Mutating a minibinder against a Paenibacillus minor capsid protein

The starting design is an 82-residue helical minibinder that rests its first helix against the strands and neighbouring loops of a Paenibacillus minor capsid protein. All structures and binding outcomes here are computed, and none has been measured.

Target (possibly one domain of the protein): MAFIPMHQTAVISPFTGNDPDYNEPQYGADYSLACRFDEGVKLVRNRNGEEVVSVGAFLFDKLADISINDRLTFTNELGTVTTYDPLTISVIRDFSGRPILTEVSV

Starting design: DRNFDDMVRLVRYMRRDELEFALRILDAMLDDDDDPAVAAYIAAAEDDDDYASSFFIGGEDLSPTQRADLERLRRIIRRMLQ

Here is the predicted structure of the unmutated complex.
Amino acid sequence: MAFIPMHQTAVISPFTGNDPDYNEPQYGADYSLACRFDEGVKLVRNRNGEEVVSVGAFLFDKLADISINDRLTFTNELGTVTTYDPLTISVIRDFSGRPILTEVSV
Amino acid sequence: DRNFDDMVRLVRYMRRDELEFALRILDAMLDDDDDPAVAAYIAAAEDDDDYASSFFIGGEDLSPTQRADLERLRRIIRRMLQ
Repeated sequence: MAFIPMHQTAVISPFTGNDPDYNEPQYGADYSLACRFDEGVKLVRNRNGEEVVSVGAFLFDKLADISINDRLTFTNELGTVTTYDPLTISVIRDFSGRPILTEVSV
Repeated sequence: DRNFDDMVRLVRYMRRDELEFALRILDAMLDDDDDPAVAAYIAAAEDDDDYASSFFIGGEDLSPTQRADLERLRRIIRRMLQ
């Protein structure tokens, strides 16, 4: 039983590399993870140290196997499908250092 | 402390009902209150192996720093619920 309920679902498209001919990202087989999607505009600092605008954060249980180049797809309650690219990935840890949540800002 | 900052980030993602339950966990940990819902939560988290002792660490001796951080977190949650 997770402390924070995760009643939503994100579809993860794992990045597998760029198409060498067209320099376009390639993705492997999609899989689903239970999540909480927290919508809200905020500034986050990306991997280049730049402040960028985030439109929300996905929360996943413990350690989620999500890389910065993966793609996340979310369907809201109205059936609107939106694809997100991660801006940051961080792990929220307890006081003993154990992972509780993976936070993916988009 | 990084772990306290992480806990504040977690708390800011929580809805009101989740904050109220977090407060019950913190009260049980800090004040040694018996709370059946907290006990049930901890028992269920044993199937999740590490979370019985993880987010609201209280099954082992709290260091003075850990206790102080939990008391600060409890104050933050109480303020958020007012």

Along helix 1, binder M7 lies against target D94 and F95, binder L10 meets target I4 and L101, and binder R9 and Y13 both reach target E103. Helix 2 adds a salt bridge from binder E18 to target R36. Helices 3 and 4, and the loop between them, touch the target's N-terminus and its loop around F95.

1. Problem: Would one expect M7->E to bind less well than the starting design? Solution: Yes, weaker binding is predicted. Methionine in helix 1 touches target D94 and F95, while glutamate keeps only F95. A negative charge probably sits poorly beside the aspartate. The start remains the parent sequence, the best design so far.

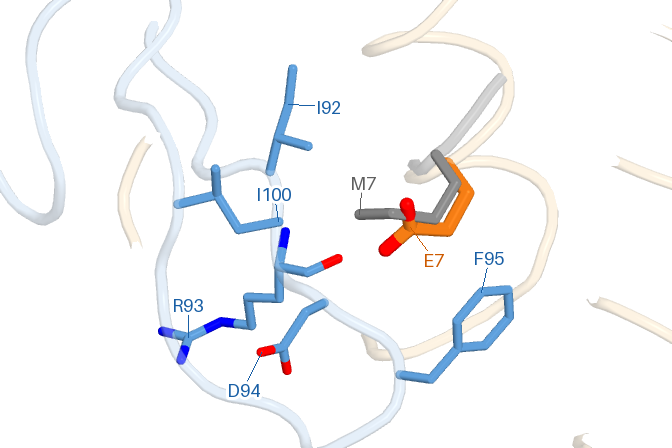
M7->E near target D94 and F95, with the old side chain gray, the new one orange and target residues blue. These views use one predicted model apiece and draw its polar contacts as dashes; some don't hold up in repeat predictions, and the text doesn't count them.

2. Problem: What is the predicted effect of D6->N with R15->S? Solution: Strongly negative. In the parent sequence, D6 touches target I92 and hydrogen-bonds to the backbone of target R93, while loop residue R15 lies near target R36. The candidate cannot be placed reliably, and neither mutation can be blamed alone.

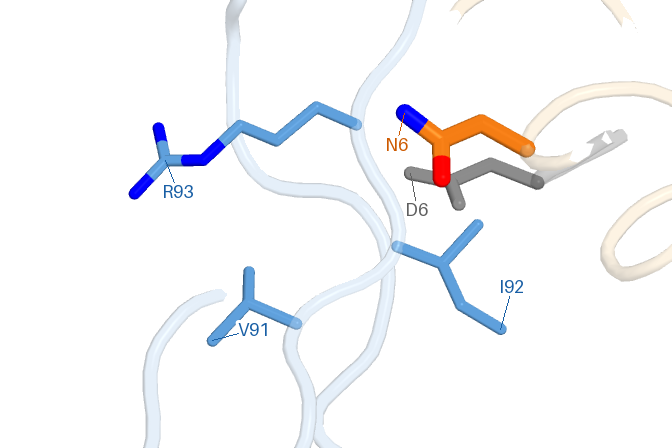
D6->N beside target V91, I92 and R93.

3. Problem: True or false: R9->I with Y51->H strengthens binding. Solution: False; predicted binding weakens. Binder R9 forms a salt bridge with target E103 and a hydrogen bond to target S90, neither open to isoleucine. Binder loop residue Y51 meets target K62 and the P99 backbone. With the candidate's placement uncertain, which loss matters is unclear.

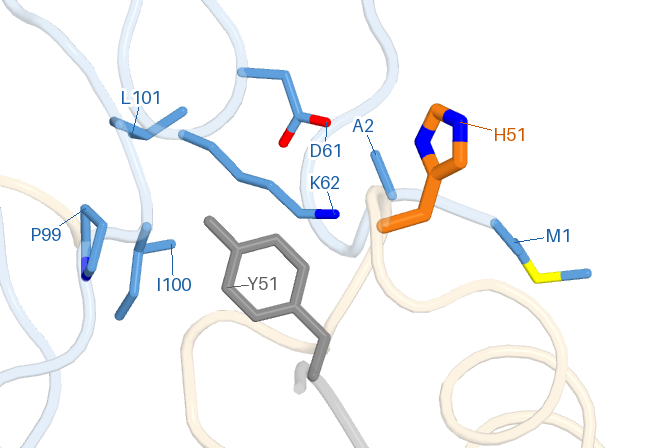
Y51->H, overlaid on the earlier pose, near target K62 and P99.

4. Problem: How would L10->Y change the interaction? Solution: It is predicted to strengthen it. Tyrosine keeps leucine's contacts with target I4 and L101 and adds F3 and I100, suggesting that a larger ring covers this hydrophobic patch better. The candidate becomes the parent sequence.

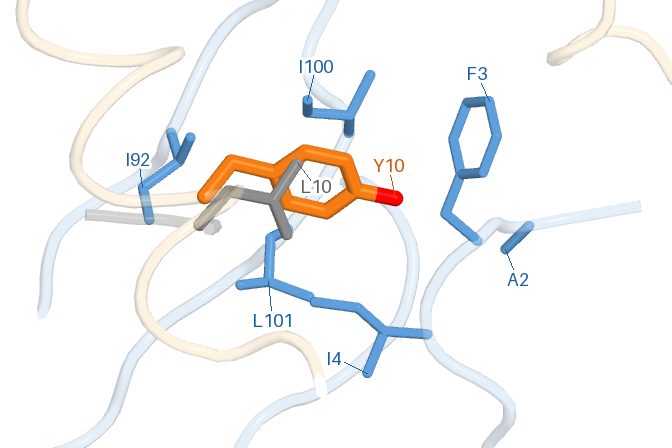
L10->Y among target F3, I4, I100 and L101.

5. Problem: Is binding gained or reduced with Y51->F? Solution: Neither; the prediction is about the same. In this comparison binder Y51 has no consistent partner, and phenylalanine finds target F3. Elsewhere a hydrogen bond to target R98 appears and one to target M1 disappears, perhaps an even trade. Y51 stays.

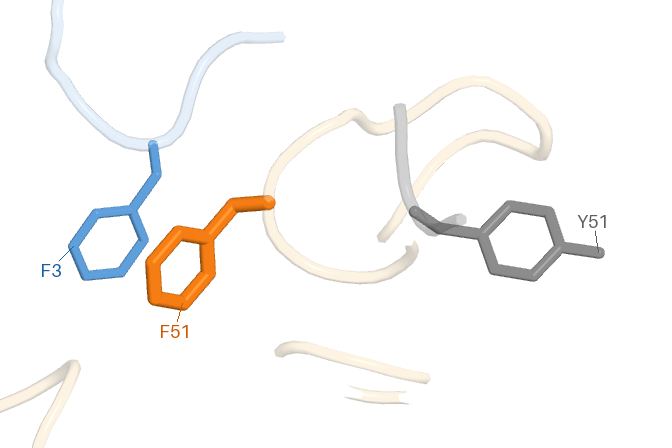
Y51->F near target F3, with the old binder overlaid on the new pose.

6. Problem: Which way does predicted affinity move with Y13->L and M14->K? Solution: Sharply downward. Binder Y13 hydrogen-bonds to target K42 and E103 and lies against L59 and L101, while binder M14, just past helix 1, covers target F3 and I4. No dependable arrangement emerges for the candidate. Losing the ring, bringing charge to a hydrophobic patch, or both could be responsible.

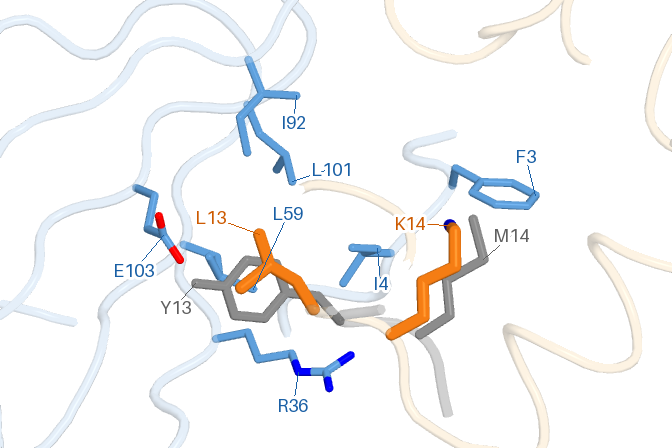
Y13->L and M14->K near target F3, I4, L59 and E103.

7. Problem: Would one expect M7->L to bind less well than the parent sequence? Solution: Yes, far weaker binding is predicted. Methionine rests on target D94 and F95, whereas the leucine candidate has no convincing fit. Since glutamate also fares worse, the site may favor a chain that is both nonpolar and unbranched.

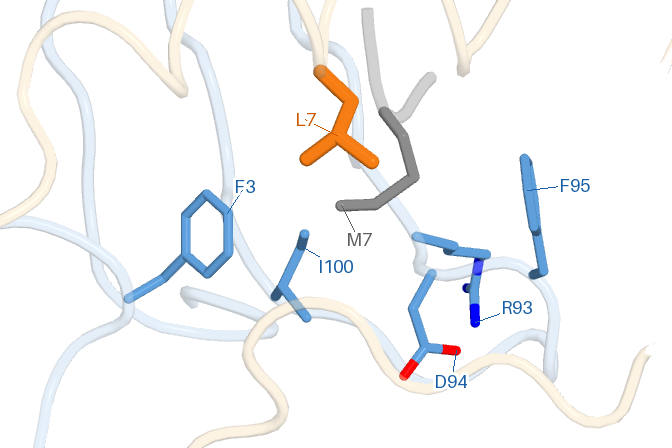
M7->L near target D94, F95 and I100.

8. Problem: What is the predicted effect of Y10->F? Solution: Neutral. Both rings contact target F3, I4, I100 and L101, so the ring probably matters more than the hydroxyl. The parent sequence keeps Y10.

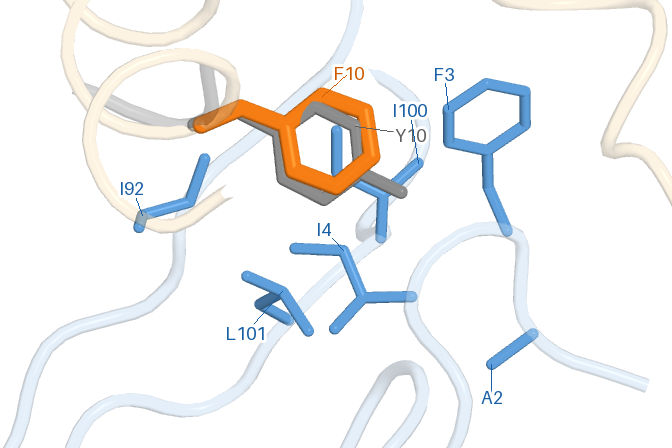
Y10->F among target F3, I4, I100 and L101.

9. Problem: True or false: R15->W with Y41->N strengthens binding. Solution: False; modelled binding gets weaker. Tryptophan still touches target R36 and removes a pairing of like charges, but asparagine in helix 3 gives up tyrosine's contacts with target M1 and F3. That loss is a plausible cost, though either mutation could contribute.

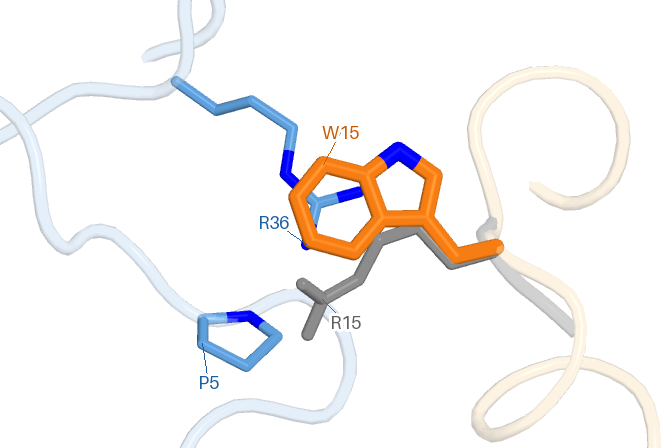
R15->W beside target P5 and R36.

10. Problem: How would Y13->H change the interaction? Solution: It would strengthen it, by prediction. Histidine keeps the backbone hydrogen bond to target R36 and contacts with L59, L101 and E103. In this comparison it drops target D38 and the hydrogen bonds to K42 and E103, while binder D50 gains one to target M1. The smaller ring may fit more easily, but the contacts do not clearly explain the gain. H13 joins the parent sequence.

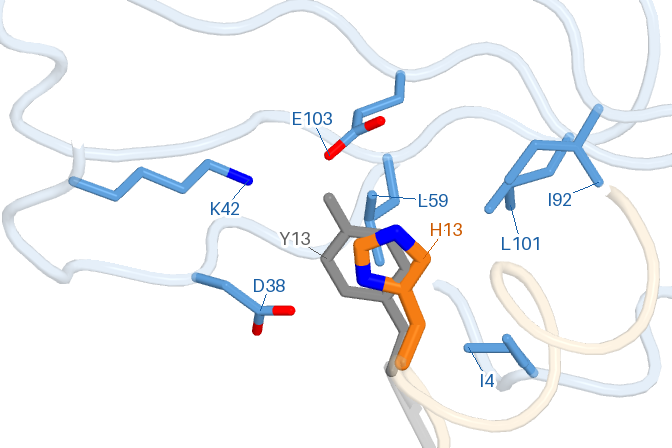
Y13->H among target D38, K42, L59, L101 and E103.

11. Problem: Is binding gained or reduced with R15->L? Solution: Reduced, in the prediction. Leucine keeps the contact with target R36 without the charge repulsion, which looks attractive. However, binder D50 and Y51 lose contacts with target M1 and P99, respectively, so the cost may be indirect. R15 stays.

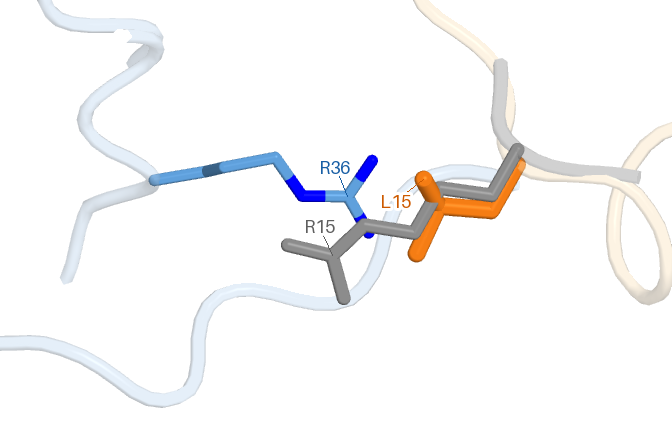
R15->L beside target R36.

12. Problem: Which way does predicted affinity move with S54->P and I57->A? Solution: Upward. In the binder's loop, proline trades serine's hydrogen bond to target R98 for contact with target F3. Alanine, replacing an isoleucine with no regular partner, touches target R98 and hydrogen-bonds through its backbone to target S96. The backbones of binder S53 and F56 also bond to target R98, and that of binder F55 to target F95. A rigid proline and a smaller side chain may together help the loop settle. Both are carried forward.

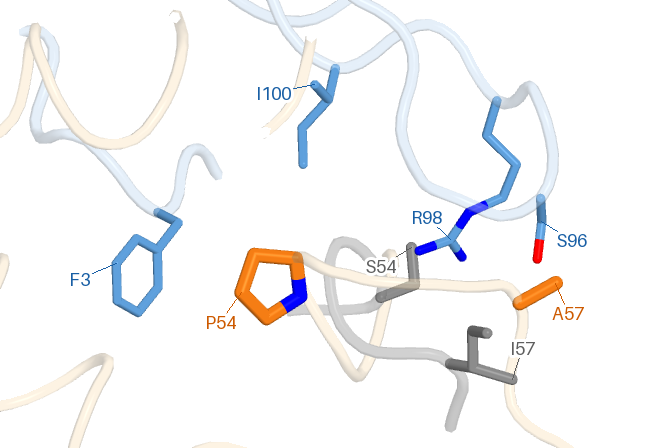
S54->P and I57->A near target F3, S96 and R98, with the old binder overlaid on the new pose.

13. Problem: Would one expect Y51->F to bind less well than this parent sequence? Solution: Yes, weaker binding is anticipated. Binder Y51 now touches target K62 and R98 and hydrogen-bonds to the P99 backbone, while phenylalanine reaches only target M1. The mutation that is neutral in candidate 5 probably hurts here because tyrosine has contacts to lose.

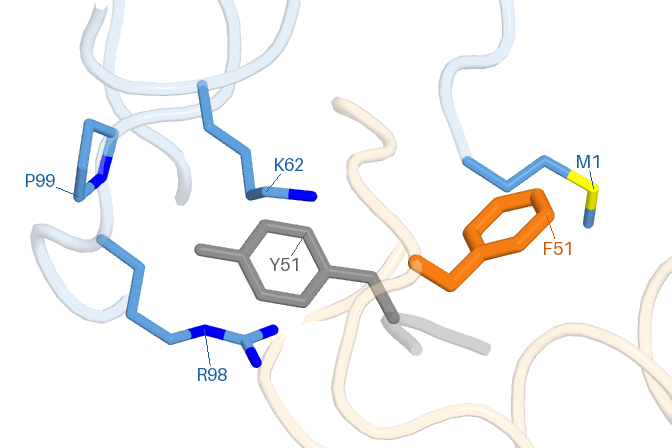
Y51->F near target M1, K62, R98 and P99.

14. Problem: What is the computed effect of R9->Y on binding? Solution: Negative. Tyrosine still touches target I92 but replaces the salt bridge to target E103 with packing and a hydrogen bond. That glutamate seems to prefer a positive partner, so R9 stays.

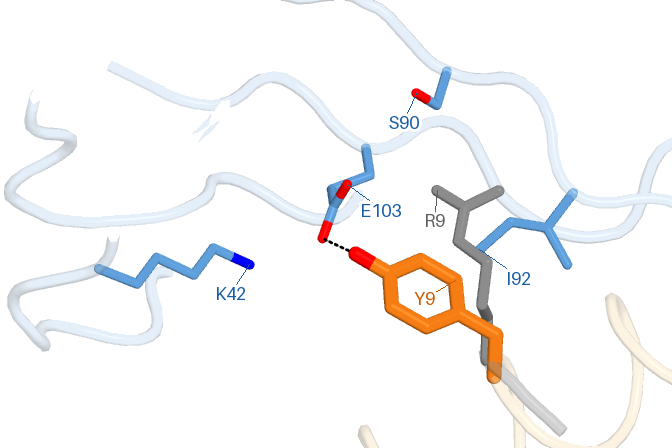
R9->Y near target S90, I92 and E103.

15. Problem: True or false: Q66->L strengthens binding. Solution: False; predicted binding is essentially unchanged. Glutamine in helix 4 makes no lasting contact, and leucine reaches target F95. Several binder residues already touch that ring, so another may add little. Q66 stays.

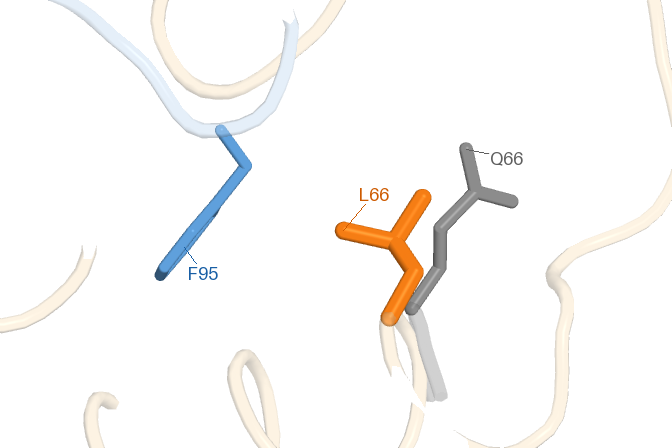
Q66->L beside target F95.

16. Problem: How would Y41->L change the interaction? Solution: It is expected to weaken it. Tyrosine lies against target M1 and F3, and leucine, like asparagine earlier, holds neither. The ring's reach appears to matter more than hydrophobicity alone, and Y41 stays.

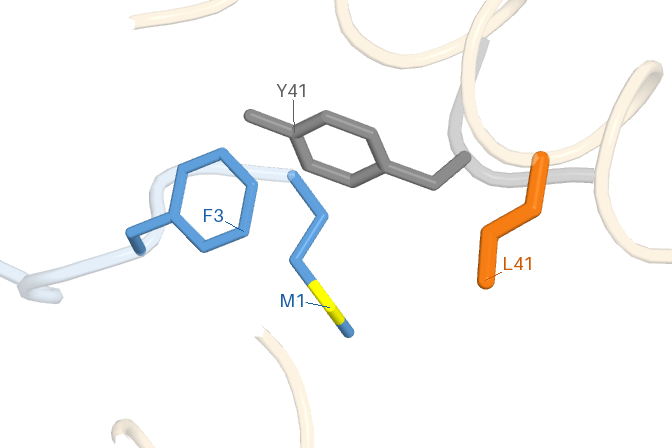
Y41->L near target M1 and F3.

The best design is candidate 12, which carries L10->Y, Y13->H, S54->P and I57->A. It is predicted to bind far better than the start, with a confidently modelled interface.

Final design: DRNFDDMVRYVRHMRRDELEFALRILDAMLDDDDDPAVAAYIAAAEDDDDYASPFFAGGEDLSPTQRADLERLRRIIRRMLQ

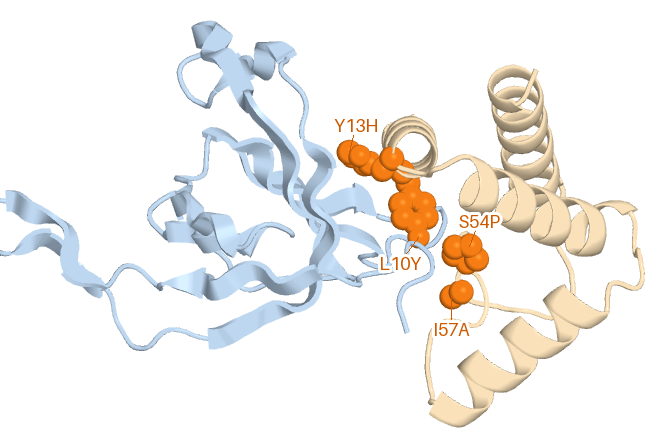
The final complex, with the target pale blue, the binder pale orange and the mutated side chains as orange spheres.

The predictions favor a binder anchored by helix 1. It has methionine at 7 against target D94 and F95, arginine at 9 for target E103, and an aromatic ring at 10 over target I4, I100 and L101. Histidine is preferred to tyrosine at 13, and in the final model it hydrogen-bonds to target E103. Beyond that helix, they favor tyrosine at 41 for target M1 and F3, tyrosine at 51 for the target's P99 backbone, and the binder's P54 and A57 together, with the loop backbone bonding to target F95, S96 and R98.

They argue against glutamate or leucine at binder position 7, losing the charge at 9, shrinking the ring at 41, and replacing R15 merely because it sits near a like charge. Binder D6 and M14 are also worth keeping, although each is changed only alongside another mutation.